Substitutions in a minibinder against an ABM domain-containing protein

The target is an ABM domain-containing protein from the Bacteroidota/Chlorobiota group.

Target sequence: MSIEYIRFKIGEEHQFNFVQAIREACKIIAAYPECLNYEIIQCEEDTTLFVWRIAWTSTDAHLNGFRKDKIFEPFYQLMQPFISFIQEMNHYNKIV

Starting binder sequence: MSLKDKINELSEEKQKKLKEVAEEFKEFLKEELGNDVPLEKIEEMFLQIIRGEIPEKTLEKNGIFLAQYPPSEGAEEKVKKFIKKLLKKLKQ

Structure prediction before any mutation:
């Protein structure tokens, strides 16, 4: 199991559109068999900071499965405006 | 603060480097990968590096993600190499 963390810094003027796009993007990844679960959370101490946590069956299933599947196109179109706001995008192993 | 306002806060030298690098990446994406990304999105991405807001490795990953559609053979390695070239230009 691979845990993807995507950290965004979204200025307040972009947050409404970001949240709408994320809602639709989440529907897409939730339909993909190799996506186990997800959540999107907002920092209390700084409301411009968001983390999208996505559990994949593996990093390979994400990068060589989902990202290469035809279902990726609508996901990319939704997220493309916000890629420039990504501050971190990594895969993590669960340790505990 | 708008993207234009953030760019205008940079020195004239940094503004020139940002524009040069962003235009080179846009041309690369279009000509080599068939991906026509708006210039302002590329400027936003490189501005994060100039402002010290992200590490270089994050810029590489963001550039790869930005180039992920349409699919292109060898795109990931080409983008990584090209971003490294552009990062050297920004440091000059």
């Amino acid at each position: 199991m691979s845990i993807e963390y995507i950290r965004f810094k979204i200025g307040e003027e972009h947050q409404f559109n970001f949240v709408q796009a994320i809602r639709e993007a989440c529907k897409i990844i939730a339909a993909y068999p190799e996506c186990l679960n997800y959540e999107i959370i907002q920092c209390e101490e700084d409301t411009t900071l968001f983390v999208w946590r996505i559990a994949w069956t593996s990093t390979d299933a994400h990068l060589n499965g989902f990202r290469k599947d035809k279902i990726f196109e609508p996901f990319y179109q939704l997220m493309q405006p916000f890629i420039s706001f990504i501050q971190e995008m990594n895969h993590y192993n669960k340790i505990v | 603060m708008s993207l234009k306002d953030k760019i205008n806060e940079l020195s004239e030298e940094k503004q020139k480097k940002l524009k040069e690098v962003a235009e080179e990446f846009k041309e690369f994406l279009k000509e080599e990968l068939g991906n026509d990304v708006p210039l302002e999105k590329i400027e936003e991405m490189f501005l994060q590096i100039i402002r010290g807001e992200i590490p270089e490795k994050t810029l590489e990953k963001n550039g790869i993600f930005l180039a992920q559609y349409p699919p292109s053979e060898g795109a990931e390695e080409k983008v990584k190499k090209f971003i490294k070239k552009l990062l050297k230009k920004l440091k000059q």

Every structure and every effect on binding described here is predicted by computation, not measured.

What does Glu44→Tyr do to the starting binder, our first reference? Glu44, in helix 3, hydrogen-bonds to target Ser84 and rests against Phe85. Predicted affinity stays about the same. Tyrosine lies against both residues without the hydrogen bond, so packing may compensate for it. The reference is unchanged.

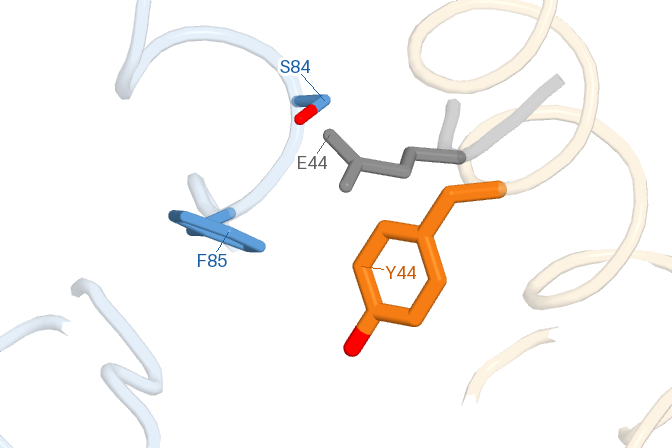
Glu44→Tyr beside target Ser84 and Phe85, with the old side chain gray, the new one orange and target residues blue. Throughout, dashed lines are the polar contacts of just the one model drawn; only those that persist from model to model count as bonds in the text.

What about Ile54→Tyr/Gln68→Val? The binder's loop residue Ile54 touches target Gln87, while Gln68, in helix 4, hydrogen-bonds to target Arg67 and contacts Phe72. The pair is predicted to impair binding severely. No reliable complex emerges, and either substitution could be responsible.

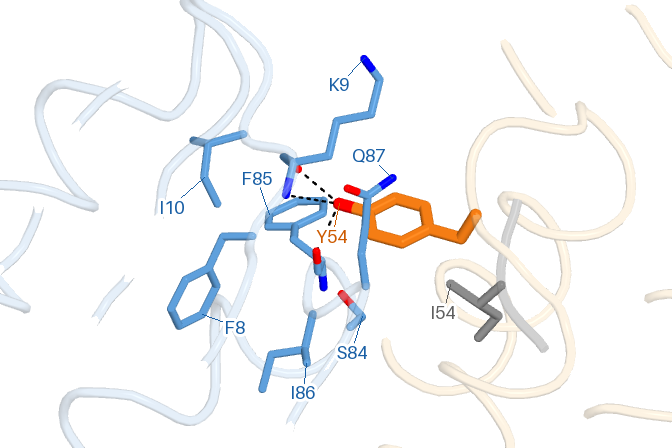
Ile54→Tyr near target Phe8 to Ile10 and Ser84 to Gln87.

Suppose we make Glu44→Asn/Ile54→Lys, changing the binder's contacts with target Ser84, Phe85 and Gln87? Affinity is expected to fall sharply, and the binder's placement is uncertain. Both failed pairs replace Ile54, which hints that its compact hydrocarbon matters, but neither isolates it.

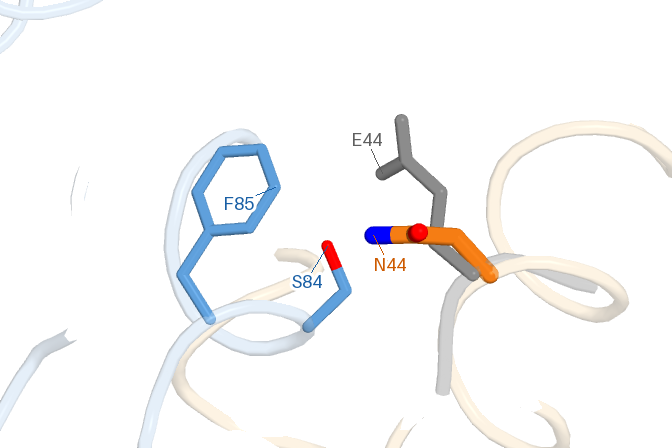
Glu44→Asn, overlaid on the reference pose, with target Ser84 and Phe85.

How does Asn62→Gln fare? Asn62, in helix 4, touches target Ile86 and hydrogen-bonds to its backbone. This step is predicted to improve binding and becomes the reference. Glutamine bonds to the backbone of both Ser84 and Ile86 and lies against Ile83 and Ser84; its extra methylene probably gives the amide better reach. Other contacts shift too, with binder Asn35 gaining a hydrogen bond to target Tyr76.

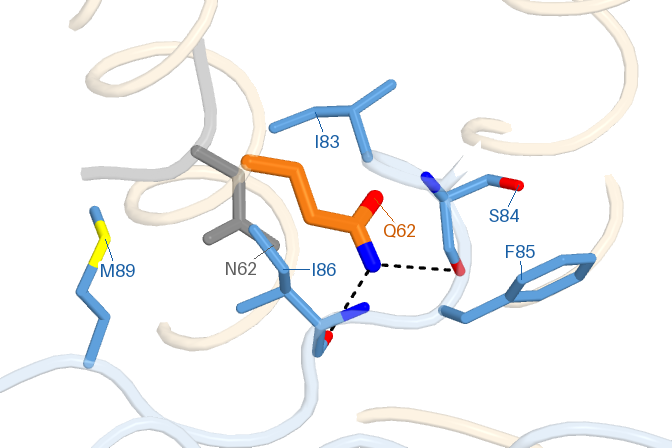
Asn62→Gln with target Ile83 to Ile86 and Met89.

What follows from Asn35→Phe/Thr58→Arg? The binder's loop residue Asn35 holds that bond to Tyr76, and Thr58, in helix 4, touches target Gln87 and bonds to its backbone. A large loss of affinity is expected, with no dependable pose. Phenylalanine's side chain cannot hydrogen-bond and arginine may crowd the strand, though their effects cannot be separated.

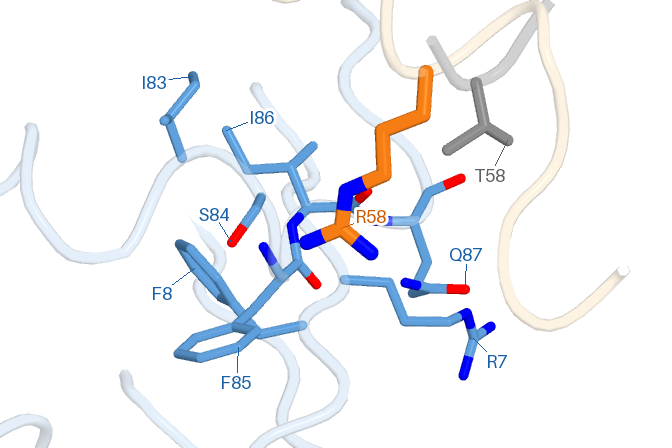
Thr58→Arg, overlaid on the reference pose, near target Arg7, Phe8 and Ile83 to Gln87.

And Gln48→His/Gln68→Ala? Binder Gln48, in helix 3, bonds to the backbone of target Ser84, and Gln68 leans on target Arg67 and Phe72. Together they are expected to enhance affinity greatly, and both enter the reference. Histidine keeps the backbone bond and also packs against Ser84, while alanine touches only Phe72. The ring may fit more snugly, but the credit belongs to the pair.

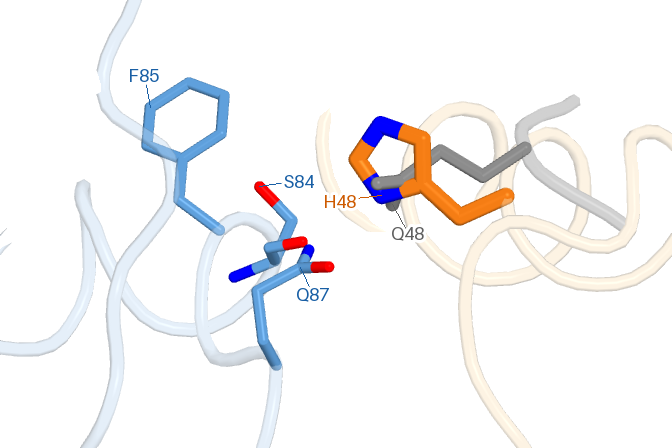
Gln48→His with target Ser84, Phe85 and Gln87.

What happens with His48→Gln/Ile83→Val? His48 bonds to and packs against target Ser84; the binder's own Ile83, in helix 5, has no lasting contact with the target. This step is predicted to impair binding greatly. Glutamine keeps the hydrogen bond but loses the packing. That fits a role for the ring, although valine might also loosen the binder's fold.

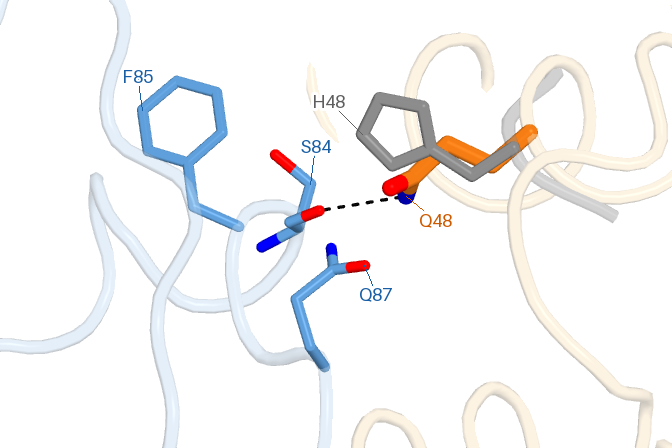
His48→Gln with target Ser84, Phe85 and Gln87.

What would you expect of Glu53→Gly, in a binder loop that only grazes target Gln87? It is expected to reduce affinity sharply. Glycine grazes Gln87 too, so local contacts explain little. Binder His48 loses its packing on Ser84, perhaps because a more flexible loop supports the neighboring helix less well.

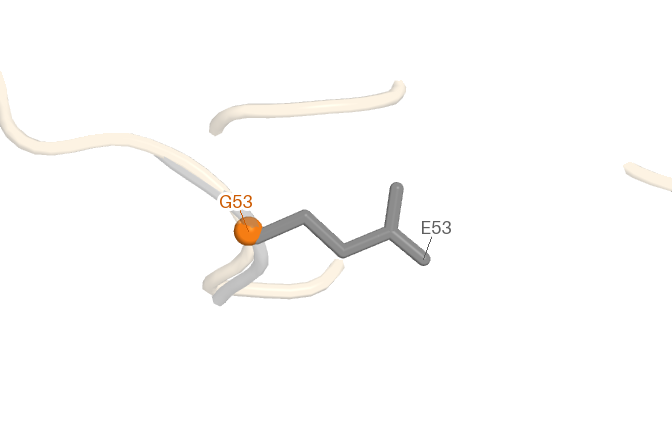
Glu53→Gly, with no target residue near enough to be drawn.

How about Phe65→Glu? Phe65 projects from the binder's helix 4 into target Phe72, Phe75, Tyr76, Met79 and Ile83. Predicted binding is severely impaired, and no trustworthy pose remains. The likely reason is that a charged carboxylate, costly to strip of water, replaces a ring well suited to this hydrophobic patch.

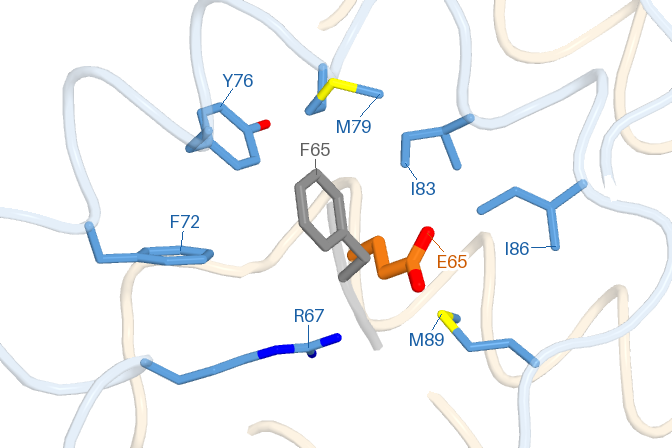
Phe65→Glu, overlaid on the reference pose, with target Arg67, Phe72, Tyr76, Met79, Ile83, Ile86 and Met89.

Where does Leu66→Arg/Tyr69→Lys take us? Binder Leu66 touches target Gln80 and bonds through its own backbone to Tyr76. Tyr69, in the following loop, hydrogen-bonds to target Glu73 and lies against it and Tyr76. The pair is expected to reduce affinity greatly, leaving the complex poorly defined. Flexible, charged chains may be poor substitutes for these packing surfaces, even with Glu73 nearby.

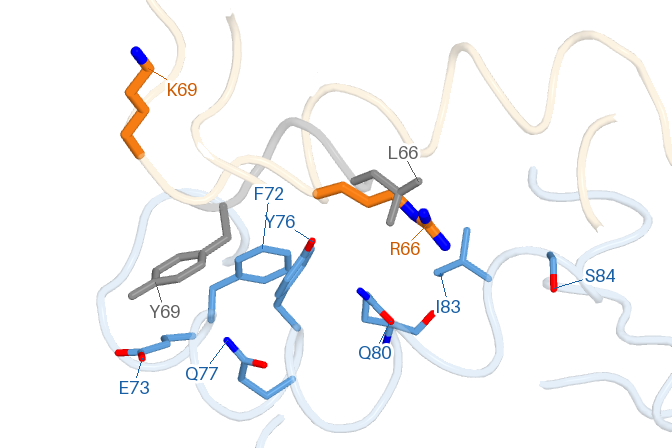
Leu66→Arg/Tyr69→Lys, overlaid on the reference pose, with target Phe72, Glu73, Tyr76, Gln77 and Gln80.

What does Lys41→Gln/Glu44→Gln do to the binder's helix 3? Lys41 bonds to target Ser84 and the backbone of Pro81, while Glu44 bonds to Ser84 and touches Phe85. Little change in affinity is expected, and the reference stands. Gln44 keeps glutamate's contacts, and Gln41 shifts its hydrogen bonds to the side chain and backbone of target Gln80, apparently a workable alternative.

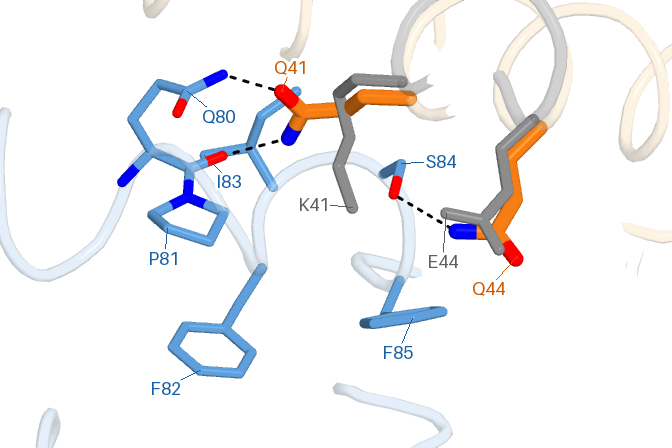
Lys41→Gln/Glu44→Gln with target Gln80 to Phe85.

Then what of Glu44→Gln alone, at that same contact with target Ser84 and Phe85? It is predicted to impair binding. Its own contacts persist, but binder Lys41 loses its bond to Ser84 and His48 its packing there. Glutamate's charge may help position Lys41, although uncharged tyrosine was tolerated in the starting design. Comparison with the previous step suggests that Gln41 offsets the cost.

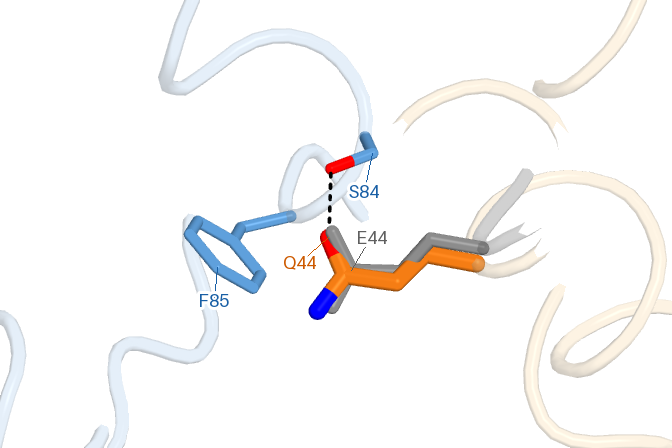
Glu44→Gln with target Ser84 and Phe85.

What do you make of Lys61→Tyr/Gln62→Asn? Binder Lys61 lies along target Met89, bonding to its backbone and to Asn90, and Gln62 now bonds to the backbone of target Ile83 and Ile86. Expected affinity drops steeply, with no convincing pose. Asn62 was weaker before but still allowed a complex, so losing lysine's flexible reach probably adds to the damage.

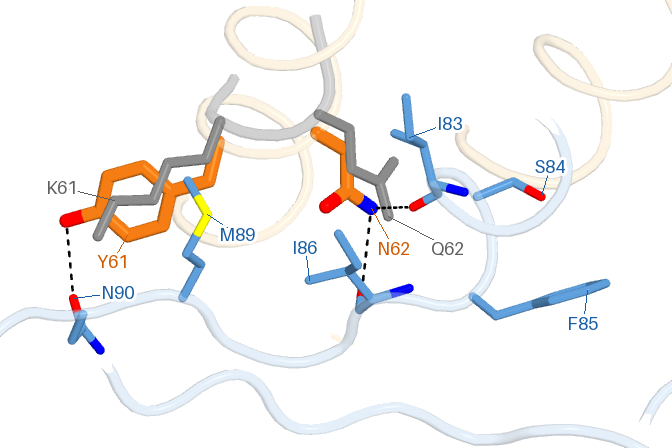
Lys61→Tyr/Gln62→Asn with target Ile83 to Ile86, Met89 and Asn90.

What comes of Ala68→Leu, where the binder's alanine touches target Phe72? Binding is predicted to stay much the same, so alanine remains. Leucine reaches Arg67 as well, to no evident benefit. The position seems to have spare room, which argues against small size alone explaining the earlier gain.

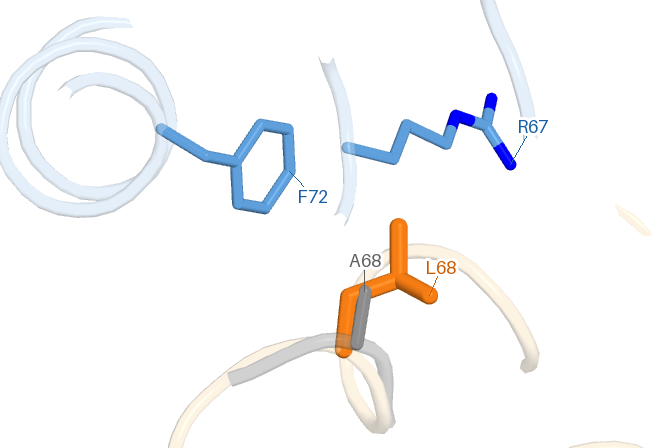
Ala68→Leu with target Arg67 and Phe72.

How does the target receive Gln62→Phe/Phe65→Trp? Binder Gln62 bonds to the target backbone at Ile83 and Ile86, and Phe65 occupies the hydrophobic patch. This step is predicted to impair binding heavily, and no reliable arrangement is found. Losing the amide, crowding the patch, or both could account for it.

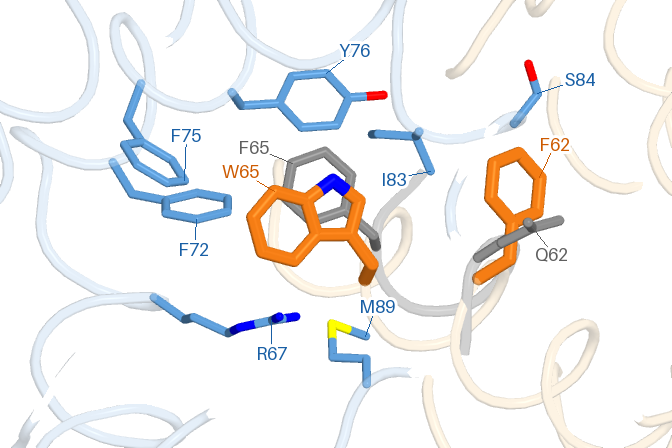
Gln62→Phe/Phe65→Trp, near target Arg67, Phe72, Phe75, Tyr76, Ile83, Ser84 and Met89.

And Asn35→Trp/Lys41→Tyr? Binder Asn35 bonds to target Tyr76, and Lys41 to Ser84 and the Pro81 backbone. The pair is expected to reduce affinity. Tryptophan keeps the bond and packs on Tyr76 and Gln77, whereas tyrosine only rests against Gln80 and Pro81. Binder Glu44 and Tyr69 also lose their bonds to target Ser84 and Glu73, so the added packing may not repay the polar losses.

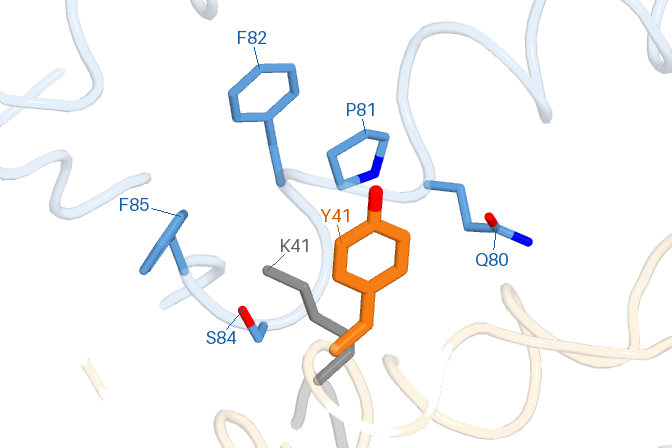
Lys41→Tyr with target Gln80, Pro81, Phe82, Ser84 and Phe85.

What about Met45→Gln/Tyr69→Phe? Binder Met45, in helix 3, touches target Ser84, while Tyr69 bonds to Glu73 and packs on it and Tyr76. Binding is predicted to be greatly impaired. Both replacements keep their packing, but phenylalanine lacks the hydroxyl for Glu73, and binder Lys41 loses its bond to Ser84 and His48 its packing there. Either site could be the cause.

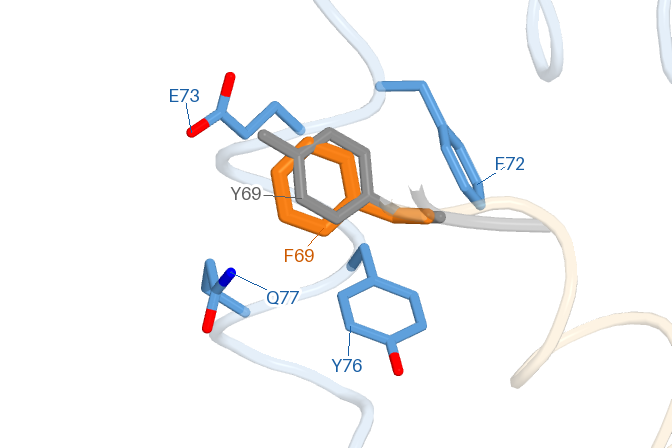
Tyr69→Phe with target Phe72, Glu73, Tyr76 and Gln77.

The best design overall carries Gln48→His/Asn62→Gln/Gln68→Ala. It is predicted to bind far better than the start, with a confidently modelled interface.

Final binder sequence: MSLKDKINELSEEKQKKLKEVAEEFKEFLKEELGNDVPLEKIEEMFLHIIRGEIPEKTLEKQGIFLAAYPPSEGAEEKVKKFIKKLLKKLKQ

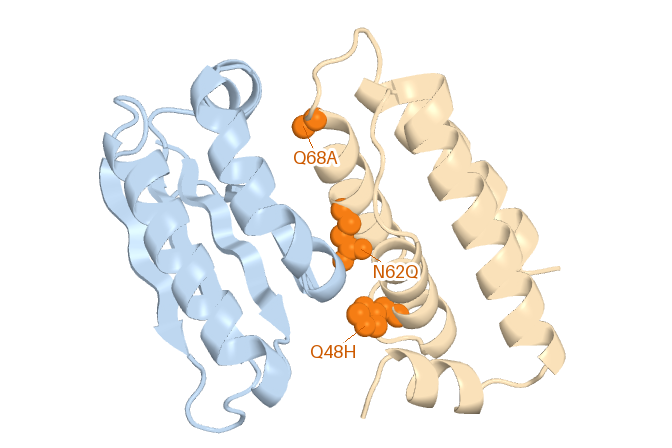
The final complex, with the target pale blue, the binder pale orange and side chains that differ from the start as orange spheres.

So what does this target want? The predictions favor phenylalanine at binder position 65, set among target Phe72, Phe75, Tyr76, Met79 and Ile83, and glutamine at 62, long enough to bond to the backbone around Ile83 and Ile86. Around target Ser84 they favor histidine at binder 48, with Lys41, Glu44 and Met45 alongside. Binder position 68 accepts alanine or leucine against target Phe72.

On evidence from paired substitutions only, they also favor keeping binder Ile54, Thr58 and Lys61 along the target's Gln87 to Asn90 strand, and Asn35, Leu66 and Tyr69 around target Tyr76, with the Tyr69 hydroxyl bonded to Glu73. They disfavor an acid in the hydrophobic patch, glycine at binder 53, and combinations that trade hydrogen-bonding side chains for bulky rings.